# Fitting a minibinder to a Psychromonas protein

The surface covered by this binder ran across the target's helices and onto its N-terminal loop, with nonpolar side chains in the middle and lysines and arginines at either end. The target was a 4Fe-4S ferredoxin-type domain-containing protein from an unclassified Psychromonas, possibly just one domain of it.

The target sequence: MRKKPDCKTAMLNIITLVKEYFPFEDSNINICGDTCVGCPKKSIELVETEIMHWESALACGETPTFKDISGFAKLCKNVRRGLVRNGLLS

The starting minibinder, 89 residues long: RDVVDRLAEENGEDPFEFRIMFSFLLRQFRQNIGDEISEMSDEELDAYARDFAREYREEVGEDEDDEEEGRRLLRWARLAIRHLRAQAQ

In silico complex, binder last:
Amino acid sequence: MRKKPDCKTAMLNIITLVKEYFPFEDSNINICGDTCVGCPKKSIELVETEIMHWESALACGETPTFKDISGFAKLCKNVRRGLVRNGLLS
Amino acid sequence: RDVVDRLAEENGEDPFEFRIMFSFLLRQFRQNIGDEISEMSDEELDAYARDFAREYREEVGEDEDDEEEGRRLLRWARLAIRHLRAQAQ
């Protein structure tokens, strides 16, 4: 018999990992070079907004679903890929 | 360099995506199996990983790209089970 997993702690851990991989505190990352493709600044802000959303929701007692986990992970993966393409992450 | 980065390299996985999802899988499996992992057979553990991966995909709701995502998730679940068992021993 399989228990329904508690995704609240899982989302908190993912947020911690994302904060380690994304350069939210580096002002140079928020400055795009002349050859940037897409909009890295807006993409980083989207991830920041999603993090603040989940931190607030979790503090209010919401429990994420597997769909929420998957959606957040995909967002972060896609934004990171764009940052790497623009040379803003390694 | 930690174990997760090493596993991602050995399996040809993107280190960022792998770290997020592998850590998630490890947490779910520790929570659900706990200390019983050392008493479970390899066959029982593999069945657990398959069942978890199926349930995850069903809850996520899937479209056109689910075949490759499903194979990766199952592979990662199997790696997580093996890792968790090795830690218990």
């Amino acid at each position: 018999m399989r228990k329904k997993p508690d995704c609240k702690t899982a989302m908190l851990n993912i947020i911690t990992l994302v904060k380690e991989y994304f350069p939210f505190e580096d002002s140079n990352i928020n400055i795009c070079g002349d050859t940037c493709v897409g909009c890295p600044k807006k993409s980083i802000e989207l991830v920041e907004t999603e993090i603040m959303h989940w931190e607030s929701a979790l503090a209010c007692g919401e429990t994420p679903t597997f769909k929420d986990i998957s959606g957040f992970a995909k967002l972060c993966k896609n934004v990171r890929r764009g940052l790497v393409r623009n040379g803003l992450l390694s | 360099r930690d174990v997760v980065d090493r596993l991602a390299e050995e399996n040809g996985e993107d280190p960022f995506e792998f770290r997020i999802m592998f850590s998630f899988l490890l947490r779910q499996f520790r929570q659900n199996i706990g200390d019983e992992i050392s008493e479970m057979s390899d066959e029982e553990l593999d069945a657990y990983a398959r069942d978890f991966a199926r349930e995850y995909r069903e809850e996520v709701g899937e479209d056109e790209d689910d075949e490759e995502e499903g194979r990766r998730l199952l592979r990662w679940a199997r790696l997580a089970i093996r890792h968790l068992r090795a830690q218990a021993q």

All structures and outcomes here were predicted by computer, and none was tested experimentally. Each trial made replacements in the binder's parent sequence, meaning the best design up to that point, and was judged against that parent.

## The nonpolar middle and its borders

The first trial made the replacements F52L and Y56L in the binder's fourth helix, where both aromatic rings rested against target F66. The result was expected to be a stronger binder and became the parent sequence. L56 still met target F66, L52 reached target M1, and the binder shifted. Smaller side chains may have let it settle better, though neither replacement was tested alone.

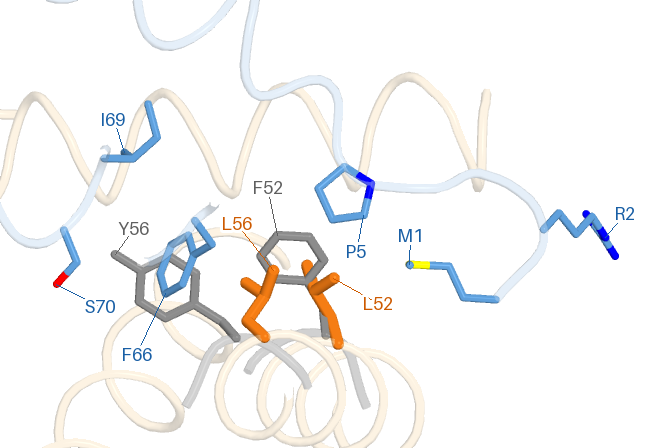
F52L and Y56L near target M1, P5 and F66, with old side chains gray, new ones orange and target residues blue. Throughout, dashed lines are the polar contacts of just the one model drawn; the text follows the consensus of the predictions, so the two can differ.

Next came D14Y, E17F and L73Y. Binder D14 and E17 formed salt bridges with target R80 and K77, respectively, while L73 touched target F66. This combination was predicted to be very harmful and was dropped. The tyrosines made hydrogen bonds to target R80 and S70, but both salt bridges vanished. Neutral rings were probably poor substitutes for acids beside so much positive charge.

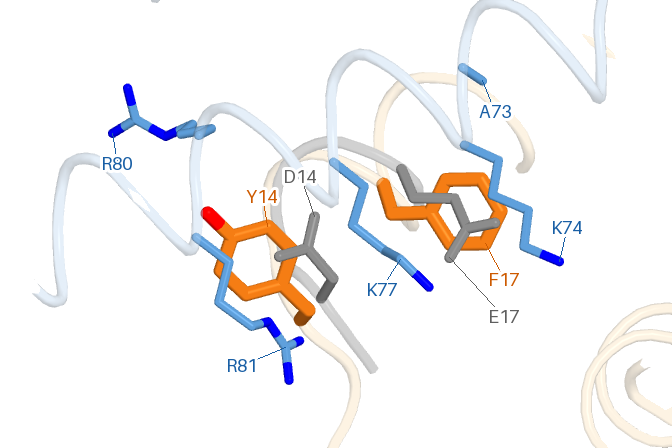
D14Y and E17F beside target A73, K74, K77 and R80.

The third trial combined P15V, R27E and E59R. Binder P15 lay against target R80, R27 met target T9, and E59 grazed target P5 and F66. The prediction was for a weaker binder, so the parent stayed. R59 reached target P5, but V15 and E27 held no lasting contacts, which may explain the setback.

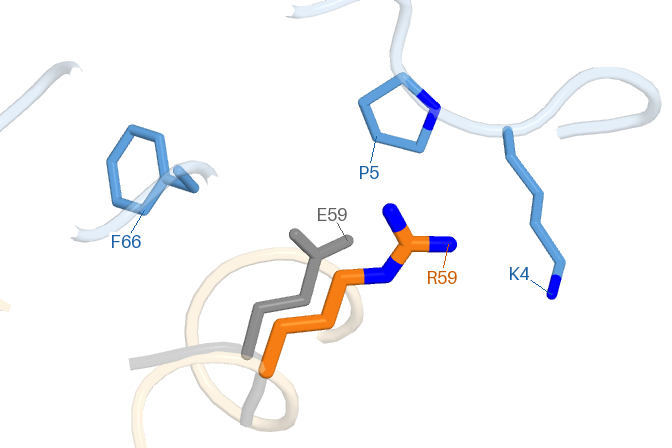
E59R near target K4, P5 and F66.

## The two ends of the binder's second helix

Binder Q31 only brushed K3 and D6 in the target's N-terminal loop. Its replacement, Q31R, was predicted to be helpful and was carried forward. Arginine lay along both residues and made hydrogen bonds involving the backbone at target K3 and K4. Its length and several donor groups probably suited a loop with exposed backbone atoms.

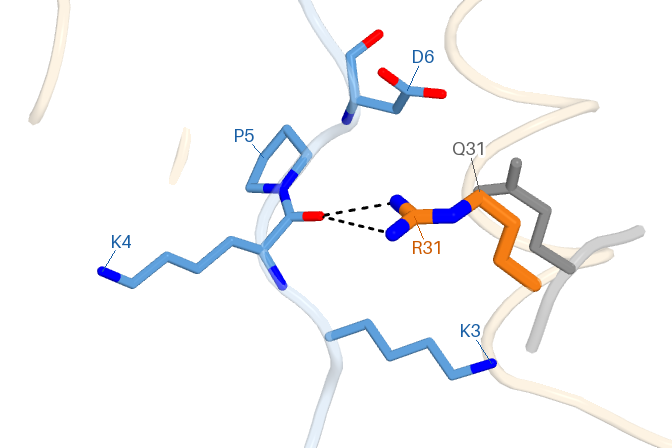
Q31R alongside target K3, K4, P5 and D6.

At the helix's other end, P15E replaced the proline resting on target R80. This variant was expected to be a weaker binder and was set aside. Despite its opposite charge, glutamate scarcely reached that arginine. Proline's compact ring may have supplied both a contact and a firm start to the helix.

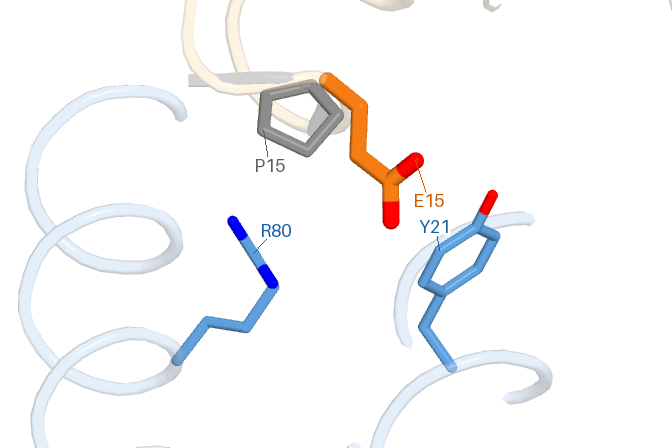
P15E near target Y21 and R80.

The sixth trial brought together F16L, N32Q and I33V. Binder F16 sat among target L17, V18, Y21, F22 and C76, N32 hydrogen-bonded to the backbone of target K3, and I33 had no regular partner. Together they were predicted to be helpful, and all three entered the parent sequence. L16 touched target Y21, F22, C76 and R80, while Q32 lost the hydrogen bond. Binder I20 and F24 gained contacts with target C76 and I69, respectively, so the helix may have seated better, though no single replacement could be credited.

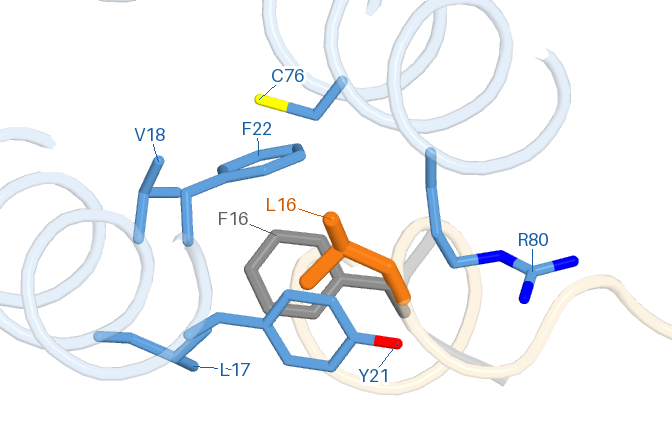
F16L among target L17, Y21, F22, C76 and R80.

## The charged rim and the N-terminal loop

Then came E17P, E55L and E69R. Binder E17 and E69 paired with target K77 and K74, and E55 touched target P5. A much weaker binder was predicted, and the parent was retained. No reliable bound arrangement emerged, so the new contacts were unknown. Proline could have distorted the helix, and arginine could have repelled the target's lysines.

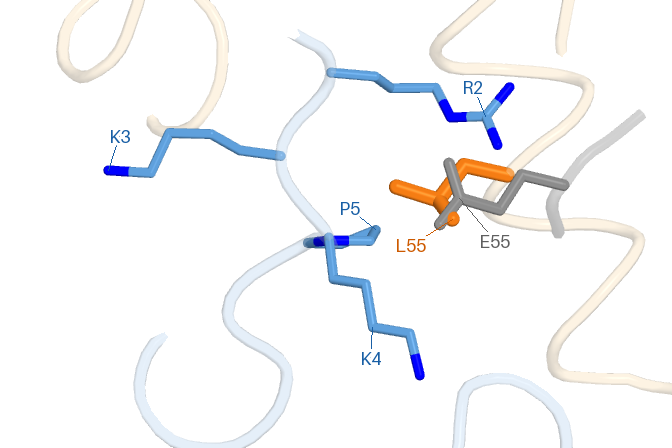
E55L near target R2, K4 and P5.

The eighth trial, D51E with E69D, changed the lengths of two acids that formed salt bridges with target R2 and K74. The pair was predicted to be harmless but offered no gain, and was not kept. Both bridges survived, suggesting that either acid could reach these partners.

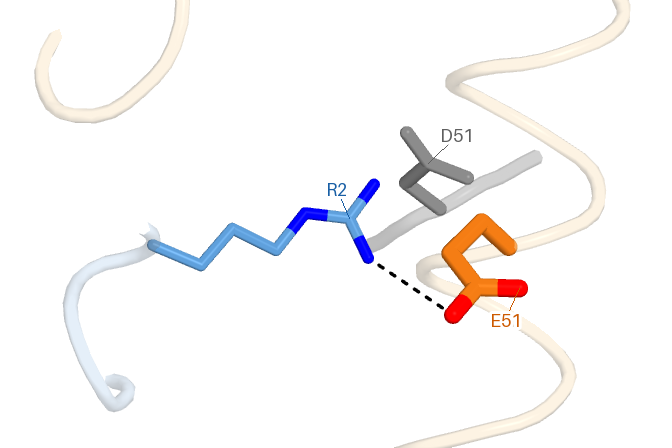
D51E beside target R2.

What about E55K and E59S, at glutamates that leaned on target P5 and F66? Predicted binding was about the same, and the parent stood. K55 only skimmed target R2, as S59 did target F66, so the old contacts probably contributed little.

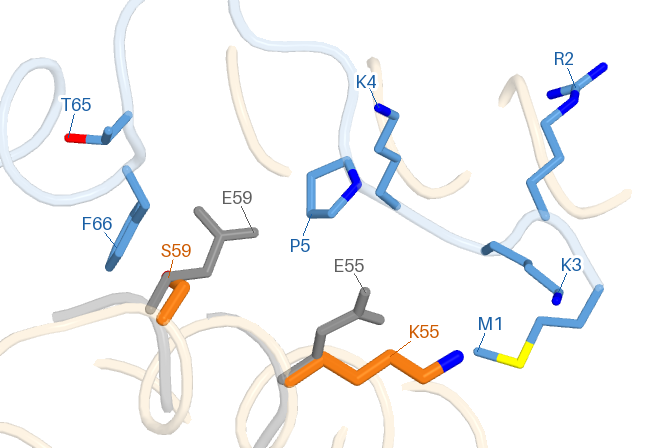
E55K and E59S near target R2, P5 and F66.

The tenth trial joined E59S to Q28K and L56F. Binder Q28 touched target P5 and D6 and hydrogen-bonded to the latter's backbone; L56 met target P5 and F66, and E59 met F66 too. The set was predicted to be harmful and was discarded. K28 lost steady contact, binder R31 traded its backbone hydrogen bond for a salt bridge with target D6, and F56 touched target F66 and S70. Since E59S had seemed tolerable, the likelier causes were a disturbed hold on the loop or added bulk at binder position 56.

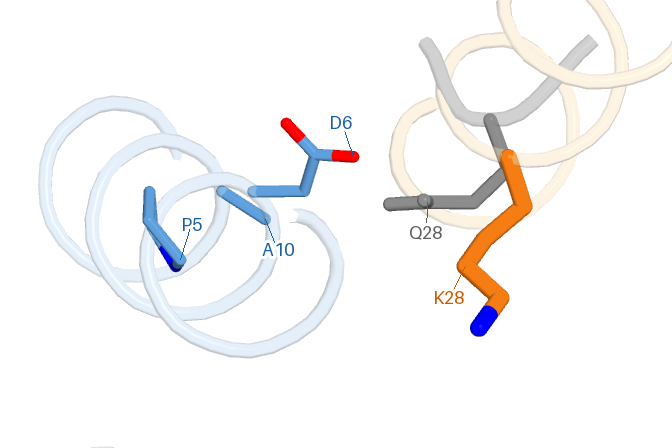
Q28K near target P5, D6 and A10.

## The central helix and its surroundings

In the next trial, D14S and M21L replaced the aspartate paired with target R80 and a methionine spanning target F66, S70 and A73. The design was expected to be a far weaker binder and went no further. S14 touched only target K77, and L21 no longer reached target S70. The missing salt bridge was a plausible cause, as in the second trial, though leucine may have contributed.

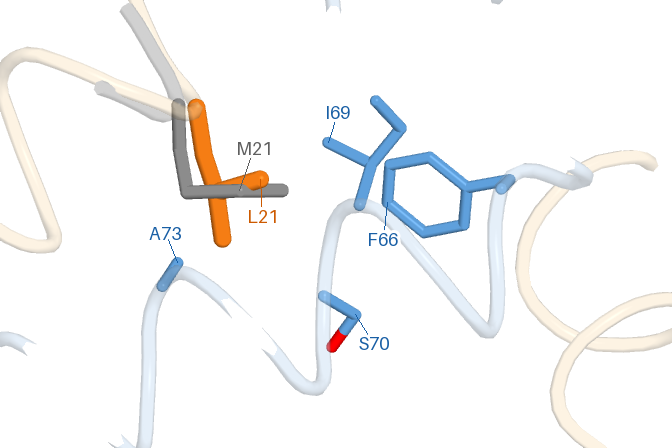
M21L facing target F66, I69, S70 and A73.

E17Q, R19Y and I20T followed. Binder E17 bridged to target K77, R19 touched target L17, and I20 nestled among target I14, A73 and C76. These replacements were predicted to be very harmful, leaving the parent in place. Y19 kept its neighbor, but Q17 lost the salt bridge and T20 retained only target I14. Losing charge and nonpolar contact together probably accounted for the drop.

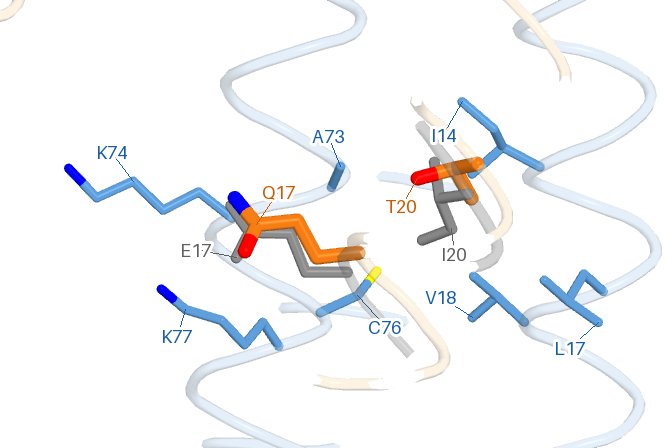
E17Q and I20T near target I14, A73, C76 and K77.

The thirteenth trial paired E17V, at the glutamate touching target A73 and K77, with D63G, at a loop residue just within reach of target K67. A weaker binder was expected, and neither was adopted. Valine still touched target K77 but could not pair with its charge, and glycine made no lasting contact. The lost salt bridge again seemed the likelier cause.

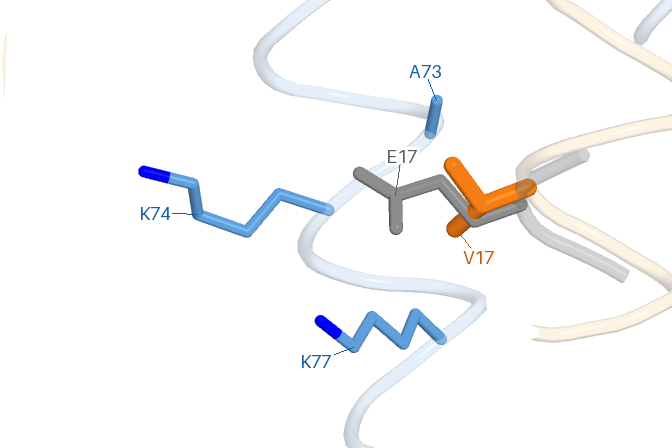
E17V beside target A73, K74 and K77.

F24L and L52F came next. Binder F24 covered target C7, A10, F66 and I69, whereas L52 hardly met target P5. This exchange was predicted to be harmful and was not retained. L24 kept only target F66 and I69, F52 touched target M1, and binder D51 lost its bridge to target R2. Leucine may have been too small to span the site, although the restored ring could also have mattered.

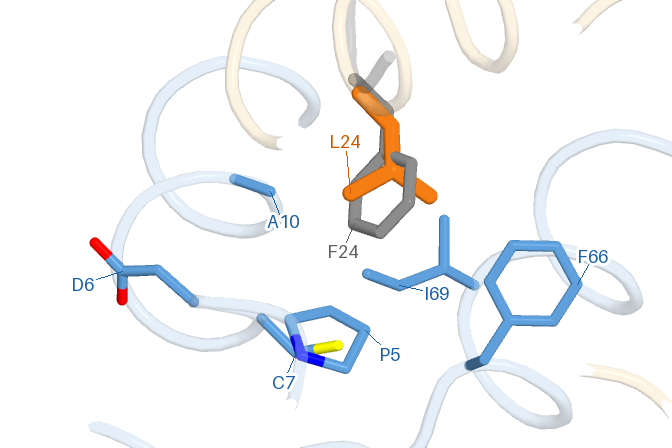
F24L among target C7, A10, F66 and I69.

The fifteenth trial made E17D and E59S, shortening the acid paired with target K77 and removing the one against target F66. It was expected to yield a weaker binder, so the parent remained. S59 only grazed its neighbor, and D17 touched target K77 without forming a salt bridge. Charge alone was apparently insufficient without glutamate's reach.

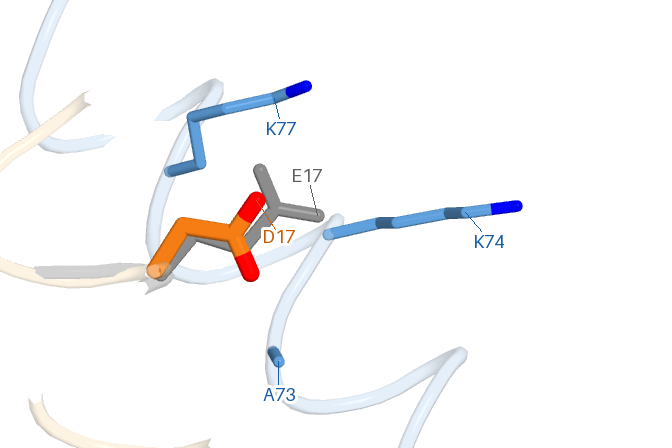
E17D near target A73, K74 and K77.

D5S altered a residue in the binder's first helix that had no consistent contact with the target. It was predicted to be harmless, with no clear benefit, and was left out. Serine found no partner either, as seemed natural so far from the interface. Binder D51 lost its salt bridge to target R2, for no evident reason.

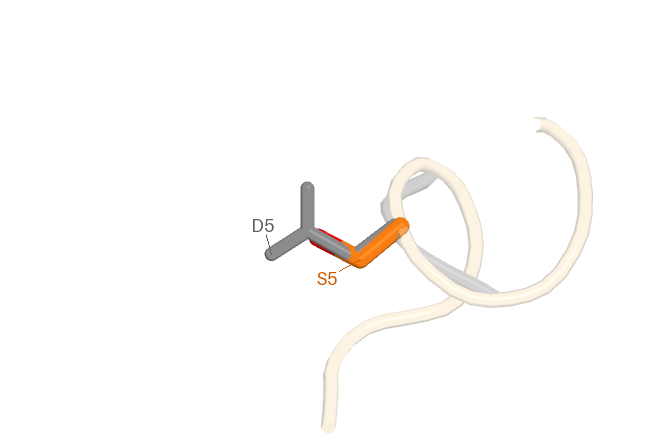
D5S, with no target residue close enough to be drawn.

## The interface as a whole

The best design emerged from the sixth trial and carried F16L, Q31R, N32Q, I33V, F52L and Y56L. It was expected to be a much stronger binder than the starting design, and its interface was predicted with confidence.

Its sequence: RDVVDRLAEENGEDPLEFRIMFSFLLRQFRRQVGDEISEMSDEELDAYARDLARELREEVGEDEDDEEEGRRLLRWARLAIRHLRAQAQ

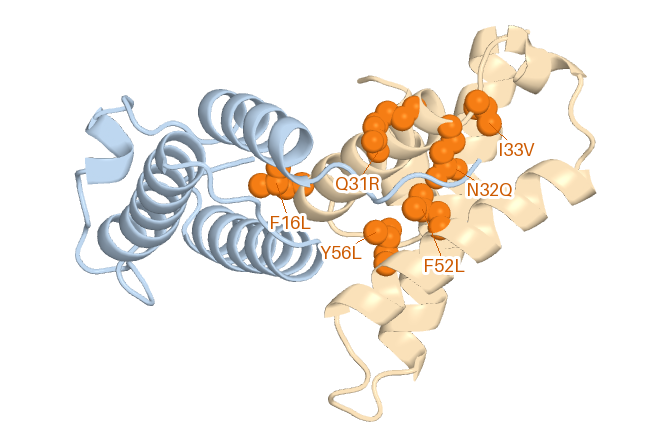
The final complex, with the target pale blue, the binder pale orange and side chains that differ from the start as orange spheres.

So what did this target want? The predictions favored a binder helix with a nonpolar face, made of L16, I20, M21 and F24, stretching from target Y21 to F66. Size seemed to matter locally: the preferred combinations had leucine at binder positions 16, 52 and 56, but phenylalanine at 24.

At one end, the predictions favored binder D14 and E17 opposite target R80 and K77, with proline at 15. Every variant that replaced E17 fared worse, although each carried other changes. At the other end, they favored binder Q28 and R31, polar side chains able to hydrogen-bond to the target loop's backbone. Binder positions 5, 55 and 59 appeared more forgiving, and 51 and 69 accepted either acid.

The predictions argued against removing the binder's acids at 14 and 17, shortening E17, shrinking I20 or F24, and adding a charge merely because an opposite one lay nearby.